Researcher: The target is bacterial large ribosomal subunit protein uL24: MRKIRKGDEVVVIAGKDKGRRGTVLRVVDDERVVVEGINKVKKHQRPNPLKGTTGGIIEKEMPIHVSNVAIFNPHTQKPDRVGFKILEDKRKVRYFKSNGEVIDV

The starting nanobody, numbered sequentially along its chain, is: QVQLQESGGGLVQAGGSLRLSCVASGRIPSSNSMVWFRQAPGKERKFVAAIMIRGTYYAESVKGRFTISRDNAKNTVHLQMNSLKPEDTAVYYCHSYDRSKKELYWGKGTQVTVSS

This is the structural model for those sequences.
Amino acid sequence: MRKIRKGDEVVVIAGKDKGRRGTVLRVVDDERVVVEGINKVKKHQRPNPLKGTTGGIIEKEMPIHVSNVAIFNPHTQKPDRVGFKILEDKRKVRYFKSNGEVIDV
Amino acid sequence: QVQLQESGGGLVQAGGSLRLSCVASGRIPSSNSMVWFRQAPGKERKFVAAIMIRGTYYAESVKGRFTISRDNAKNTVHLQMNSLKPEDTAVYYCHSYDRSKKELYWGKGTQVTVSS
């Protein structure tokens, strides 16, 4: 069961984007995620007159390792750790370790 | 420059209700989180409620009594406060984070006073 999922708000905790927040756009695999506004690289895009594109340099979010992000806890406004627990209706959910509140709302 | 403006505060008796509004001017992405905090005299600002892409979150002291909601068409977030208690007396601030500028924005606050 993954600790970081699409739609999560995360904080970058290491590297050039340290301290920035963003939403997880997708989970690439067990080790990597793409986060909005994070790890942008410049890519060359060729002109395509049929589509009306002029080409040039565009920015694209590239995957980062999950160890470089932490879940953002809105209660504390700080990065946090993810735990797992089973609710009374037998759903397994993630919770914020710092205050026990459910992440999956 | 983003500006946040709270409204809807006032004086109310315990057990009563108020509806706060926070209007954002400028360009805050509609997917950004919006958060309500409150600050009682002589105390630190404390989390009340947040609305995020994943859902809504509440401080334990307000669960079941307060409801946060968003009107993206009007760039407005509301806090419906029911069953108010004297302990809810505080200045209520709305708060947002601008991802593109890496800046935190706070409103000027609206006073809520709950008399017993």
């Amino acid at each position: 069961m993954r600790k970081i999922r699409k739609g999560d708000e995360v904080v970058v905790i290491a590297g050039k984007d340290k301290g920035r927040r963003g939403t997880v756009l997708r989970v690439v695999d067990d080790e990597r995620v793409v986060v909005e506004g994070i790890n942008k690289v410049k890519k060359h895009q060729r002109p395509n007159p049929l589509k009306g594109t002029t080409g040039g340099i565009i920015e694209k979010e590239m995957p980062i390792h999950v160890s470089n992000v932490a879940i953002f806890n809105p209660h504390t406004q700080k990065p946090d750790r993810v735990g797992f627990k089973i609710l009374e209706d037998k759903r397994k959910v993630r919770y914020f370790k710092s205050n026990g509140e459910v992440i999956d709302v | 420059q983003v500006q946040l403006q709270e409204s809807g505060g006032g004086l109310v008796q315990a057990g009563g209700s108020l509806r706060l509004s926070c209007v954002a001017s400028g360009r805050i992405p509609s997917s950004n989180s919006m958060v309500w905090f409150r600050q009682a005299p002589g105390k630190e600002r404390k989390f009340v409620a947040a609305i995020m892409i994943r859902g809504t979150y509440y401080a334990e002291s307000v669960k079941g009594r307060f409801t946060i909601s968003r009107d993206n068409a009007k760039n407005t977030v509301h806090l419906q406060m029911n069953s108010l208690k004297p302990e809810d007396t505080a200045v209520y601030y709305c708060h947002s984070y601008d991802r593109s500028k890496k800046e935190l924005y706070w409103g000027k606050g609206t006073q809520v006073t709950v008399s017993s």

Modeller: Every structure and outcome here comes from a prediction, with nothing measured in a lab.

Researcher: What does M52F+I53V do? In the binder's CDR2, Met52 rests against target Glu9 and Pro74, and Ile53 against target Thr23.

Modeller: Computed binding goes down, so the starting design remains the incumbent, our best so far. Both positions keep their partners, and Phe52 adds target Phe72. However, binder Arg54 leaves target Ile103 and approaches the positive Arg5, while binder Tyr57 loses target His75 and Val105. Those shifts may outweigh the added contact.

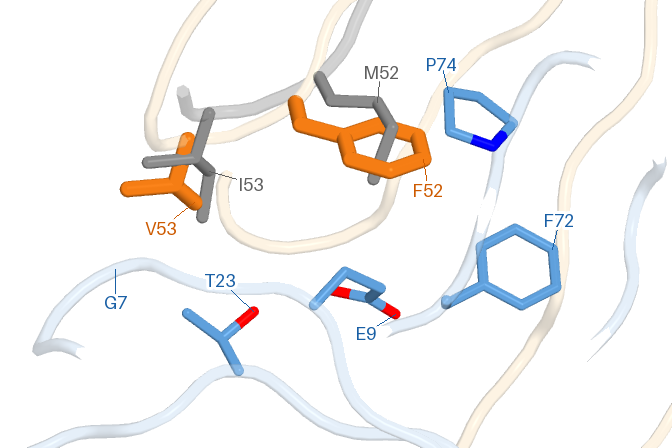
M52F+I53V, with old side chains gray, new ones orange, and target Gly7, Glu9, Thr23, Phe72 and Pro74 blue. Only one of the repeated predictions is pictured each time, with dashes for its possible hydrogen bonds; the discussion ignores those that don't recur across predictions.

Researcher: And S33W+R54W? Binder Ser33, in CDR1, hydrogen-bonds to target Arg21. Binder Arg54 forms salt bridges with target Asp8 and Asp104, bonds to the Lys6 backbone and touches Ile103, with Arg94 nearby.

Modeller: It scores far below the incumbent. No reliable binding arrangement emerges, so I can only infer that tryptophans fit these polar sites poorly.

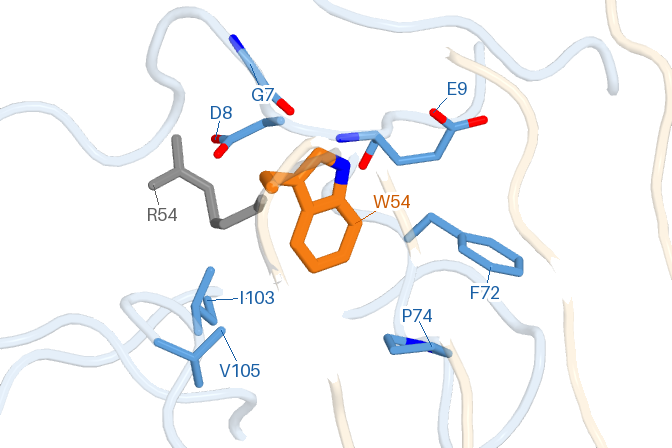
R54W laid onto the earlier design's pose, near target Asp8, Glu9, Phe72 and Ile103.

Researcher: S33I+Y58E changes the serine facing target Arg21 again, along with CDR2's Tyr58, whose backbone bonds to target His75.

Modeller: Computed binding drops sharply, and the nanobody's placement becomes uncertain. Isoleucine lacks serine's hydroxyl and glutamate swaps a ring for a charge; either could be responsible.

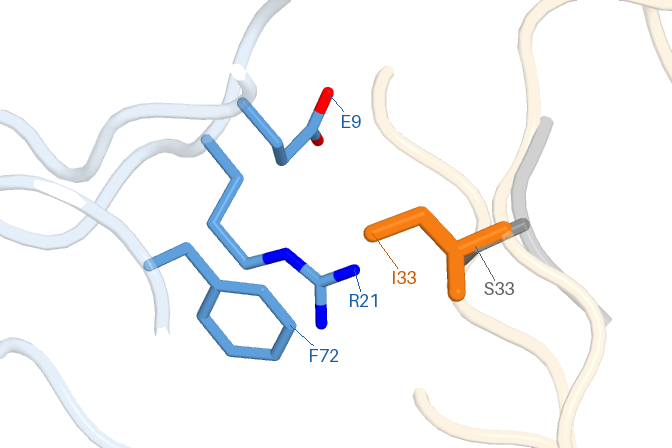
S33I beside target Glu9, Arg21 and Phe72.

Researcher: What about R54S+Y97F? Binder Arg54 pairs with the target's aspartates, and Tyr97 in CDR3 lies against target Arg21.

Modeller: This variant comes out far behind in the prediction, with no dependable pose. Phenylalanine keeps the ring, so I suspect the lost arginine charge, though the tyrosine hydroxyl disappears too.

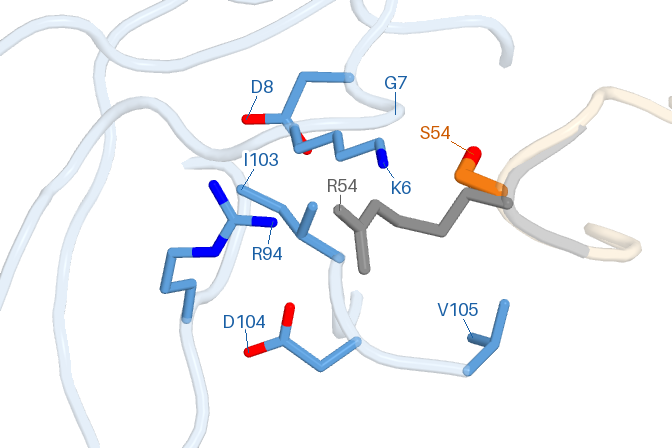
R54S overlaid on the earlier pose, with target Lys6, Asp8, Arg94 and Asp104.

Researcher: M52Y+L104Q alters the methionine on target Glu9 and Pro74, plus a CDR3 leucine with no consistent target contact. How does it fare?

Modeller: Far below the incumbent, and the modelled complex is too uncertain to read. A rigid tyrosine may crowd the methionine's site, or binder Leu104 may help support its own loop.

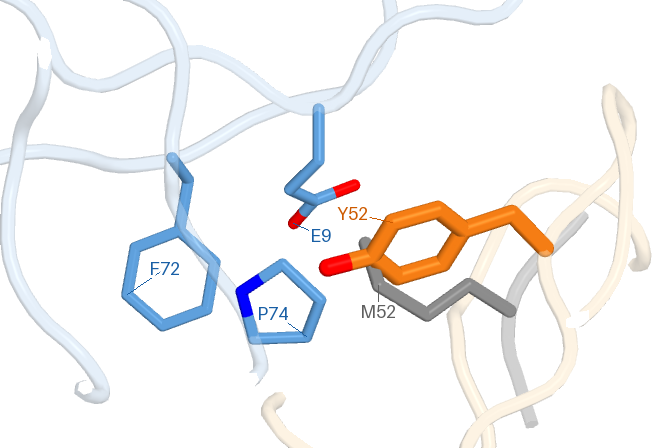
M52Y next to target Glu9, Phe72 and Pro74.

Researcher: And S31T+T56P? Ser31 in CDR1 has no regular target partner, and Thr56 in CDR2 just grazes target Val105.

Modeller: Computed binding goes up, and both edits carry forward into a new incumbent. The contacts don't explain it: Thr31 still has no partner, and Pro56 only brushes the same valine. Proline might stiffen CDR2 usefully, but the edits aren't separated.

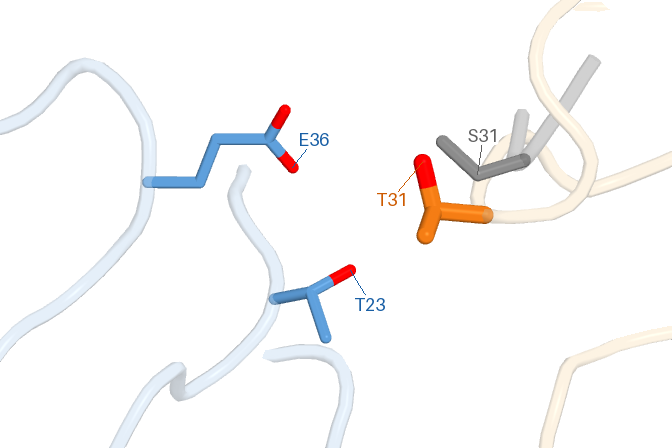
S31T with target Thr23 and Glu36.

Researcher: On that background, what does M52Y+R99F do? Binder Met52 still meets target Glu9 and Pro74. Arg99, in CDR3, forms salt bridges with target Glu9 and Glu36 and hydrogen bonds with Thr23 and the Arg20 backbone.

Modeller: It falls far behind in the prediction, without a trustworthy pose. Both variants containing Tyr52 fare badly, which casts suspicion on it, although phenylalanine may also sit poorly among the target's glutamates.

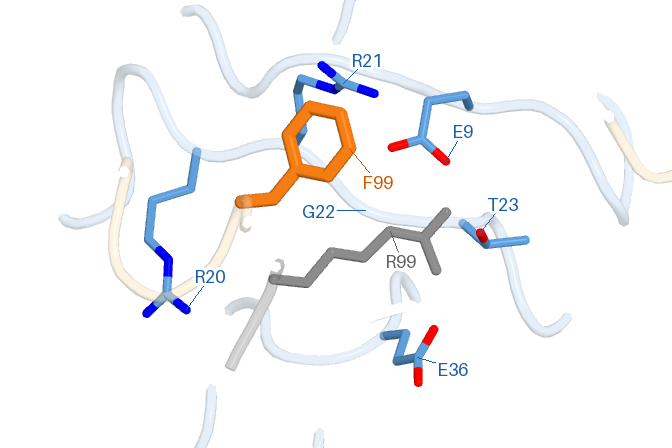
R99F placed on the earlier pose, among target Glu9, Arg20, Thr23 and Glu36.

Researcher: M52F+R54Q changes that same methionine and binder Arg54, which now holds target Asp8 and the Lys6 backbone.

Modeller: Computed binding goes down steeply, and no clear docking remains. Glutamine can donate hydrogen bonds but cannot form a salt bridge, and Phe52 may add a penalty of its own.

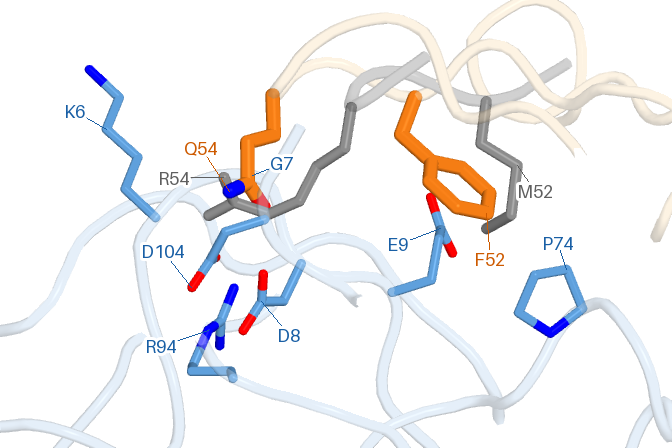
M52F+R54Q near target Lys6, Asp8, Glu9 and Pro74.

Researcher: How about R54M+Y57D? Besides the arginine at target Asp8, it replaces CDR2's Tyr57, which nestles against target Pro74, His75, Phe96 and Val105 and bonds to the Ile103 backbone.

Modeller: That scores far below the incumbent, leaving the new contacts unresolved. Methionine lacks the positive charge, and a short, charged aspartate seems ill suited to the largely nonpolar patch that the tyrosine covers.

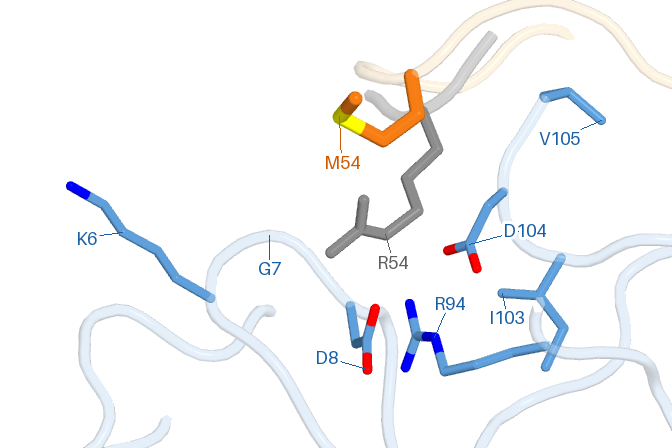
R54M superimposed on the earlier pose, beside target Lys6, Asp8 and Ile103.

Researcher: And R54Y+Y57L, replacing the same partners of target Asp8 and the Pro74 patch?

Modeller: The prediction puts it far behind and cannot place the binder with confidence. Bulk and nonpolar surface apparently don't substitute for what the arginine and tyrosine supply together.

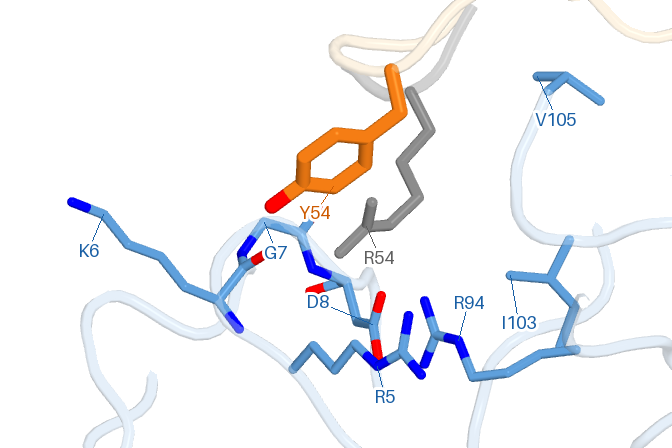
R54Y laid over the earlier pose, with target Arg5, Lys6, Asp8 and Arg94.

Researcher: Y57F+Y97E edits two binder tyrosines, the first on that patch and the second on target Arg21. What happens?

Modeller: Computed binding falls a long way, with no settled pose. Phe57 keeps the ring but loses the hydroxyl, while Glu97 loses the ring entirely. Offering target Arg21 an opposite charge doesn't appear to compensate.

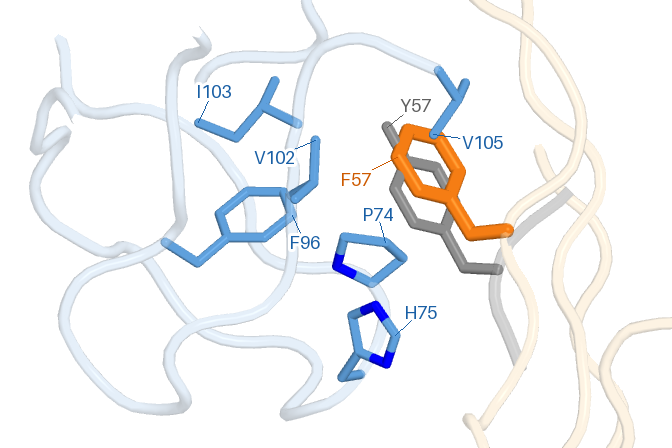
Y57F among target Pro74, His75, Phe96, Ile103 and Val105.

Researcher: What of T31I+R99N? Binder Thr31 has no lasting contact, whereas Arg99 engages target Glu9, Glu36, Thr23 and the Arg20 backbone.

Modeller: It comes out ahead in the prediction and becomes the incumbent, with Pro56 retained. Ile31 gains no partner, and Asn99 keeps only the backbone hydrogen bond with target Arg20. Binder Tyr97, however, gains a bond to the backbone of target Arg21. A shorter residue may let CDR3 settle against that strand, offsetting the lost salt bridges, though Ile31 could contribute too.

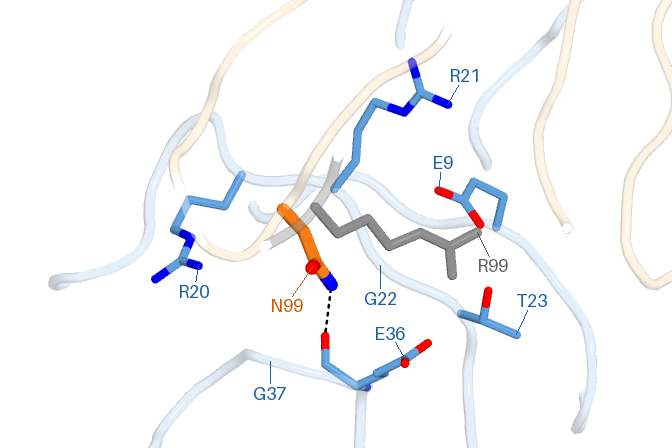
R99N beside target Glu9, Arg20, Arg21, Thr23 and Glu36.

Researcher: P56T+N99R restores two starting residues, where binder Pro56 skims target Val105 and Asn99 bonds to target Arg20.

Modeller: This variant scores below the incumbent. Arg99 regains its salt bridges and its bond to target Thr23 but lacks the backbone bond with target Arg20, and binder Arg54 pairs with target Asp104 again. Extra salt bridges thus don't guarantee better predicted binding. Since Ile31 stays, Pro56, Asn99 or both seem to matter.

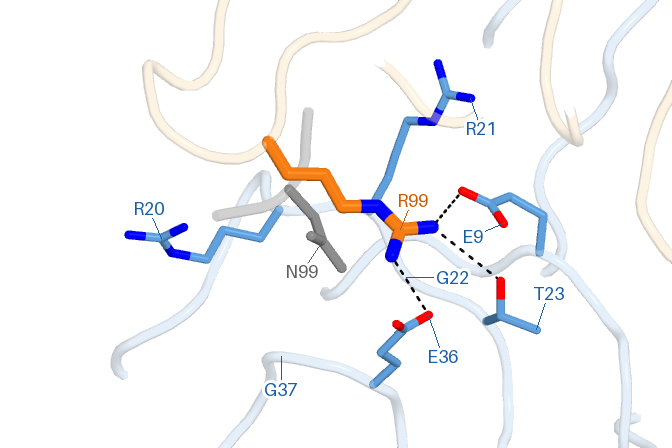
N99R with target Glu9, Arg20, Gly22, Thr23 and Glu36.

Researcher: And A50F+R54P? In CDR2, Ala50 lightly contacts target Pro74, while Arg54 reaches target Lys6, Asp8 and Ile103.

Modeller: Computed binding goes down heavily, and the pose is unreliable. Proline removes the charge and restricts the backbone, and phenylalanine may be too large for alanine's space.

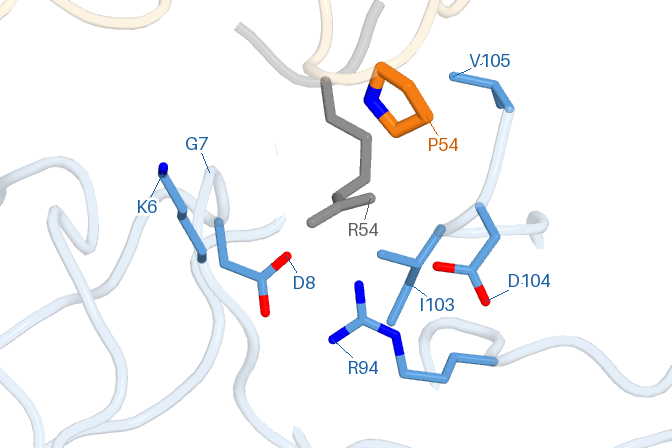
R54P mapped onto the earlier pose, near target Lys6, Asp8 and Ile103.

Researcher: What does N99E+S100W do in CDR3? Asn99 has its backbone bond with target Arg20, which binder Ser100 scarcely reaches.

Modeller: It lands far behind in the prediction. That bond is lost, Glu99 sits near the negative target Glu9 and Glu36, and Trp100 finds no stable partner. Charge repulsion is a likely cause, and a regained salt bridge from binder Arg54 to target Asp104 doesn't rescue it.

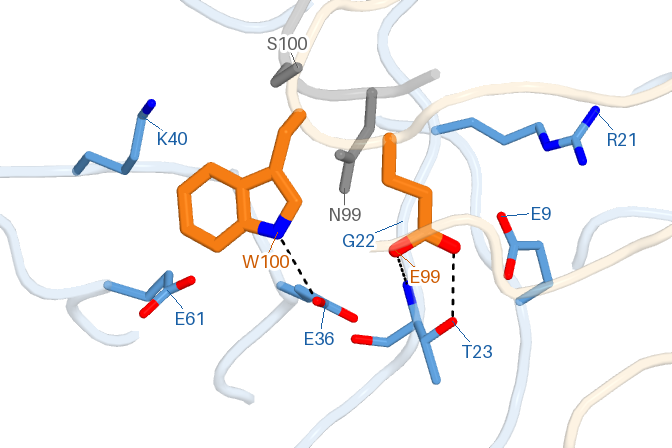
N99E+S100W with target Glu9, Arg21, Thr23 and Glu36.

Researcher: S33E+R54N replaces the serine bonded to target Arg21 and the arginine paired with target Asp8. Where does it stand?

Modeller: It scores far below the incumbent, with no credible arrangement to inspect. Glutamate might in principle pair with target Arg21, but may be too long here, and asparagine lacks arginine's reach and charge.

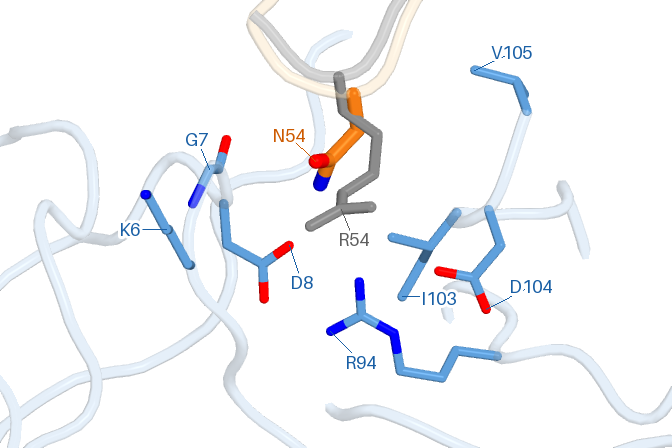
R54N set on the earlier pose, alongside target Lys6, Asp8 and Asp104.

Researcher: And P56A+Y97S? Binder Pro56 sits at the edge of target Val105, and Tyr97 both leans on target Arg21 and bonds to its backbone.

Modeller: Computed binding goes down, so neither edit is kept. Ala56 still grazes the valine and Ser97 hydrogen-bonds to target Arg21, but the ring's packing is gone, and binder Asn99 loses its bond with target Arg20. The tyrosine may help position CDR3, though losing proline could also cost something.

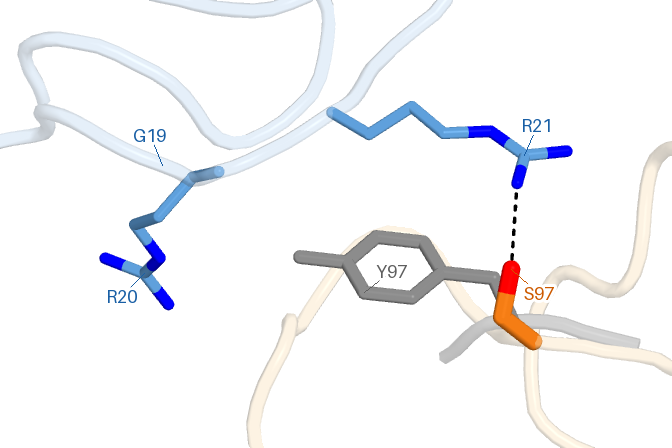
Y97S beside target Gly19, Arg20 and Arg21.

Researcher: Which design is best overall?

Modeller: The one carrying S31I+T56P+R99N. It comes out far ahead of the start in the prediction, with moderate confidence in its interface.

Its sequence is: QVQLQESGGGLVQAGGSLRLSCVASGRIPSINSMVWFRQAPGKERKFVAAIMIRGPYYAESVKGRFTISRDNAKNTVHLQMNSLKPEDTAVYYCHSYDNSKKELYWGKGTQVTVSS

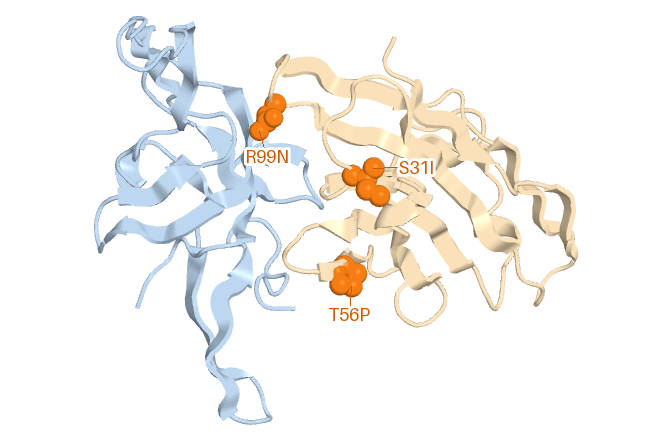
The whole final complex, with the target pale blue, the binder pale orange and the side chains changed by S31I+T56P+R99N as orange spheres.

Researcher: So what does this target want from a binder?

Modeller: The predictions favor a CDR2 with a long, positive Arg54 reaching target Asp8 and the Lys6 backbone, and an aromatic Tyr57 covering the target's Pro74, His75 and Phe96 patch while bonding to the Ile103 backbone. They also favor flexible Met52 against target Glu9 and Pro74, and small, polar Ser33 at target Arg21.

In CDR3, they favor Tyr97's ring and a neutral Asn99, with hydrogen bonds along the target strand at Arg20 and Arg21. Binder Ile31 and Pro56 accompany the gains with little or no direct contact. The unedited framework also takes part: Phe37 meets target Gln77, Phe47 meets target Pro74 and His75, and Lys63 pairs with target Glu101.

The predictions argue against replacing binder Arg54 or Tyr57, putting rings at 52, enlarging 33, removing the ring at 97 or placing an acid at 99. Because every variant pairs two edits, each of these preferences is an inference. Overall, they favor preserving the loops' fit and backbone hydrogen bonds over simply adding salt bridges.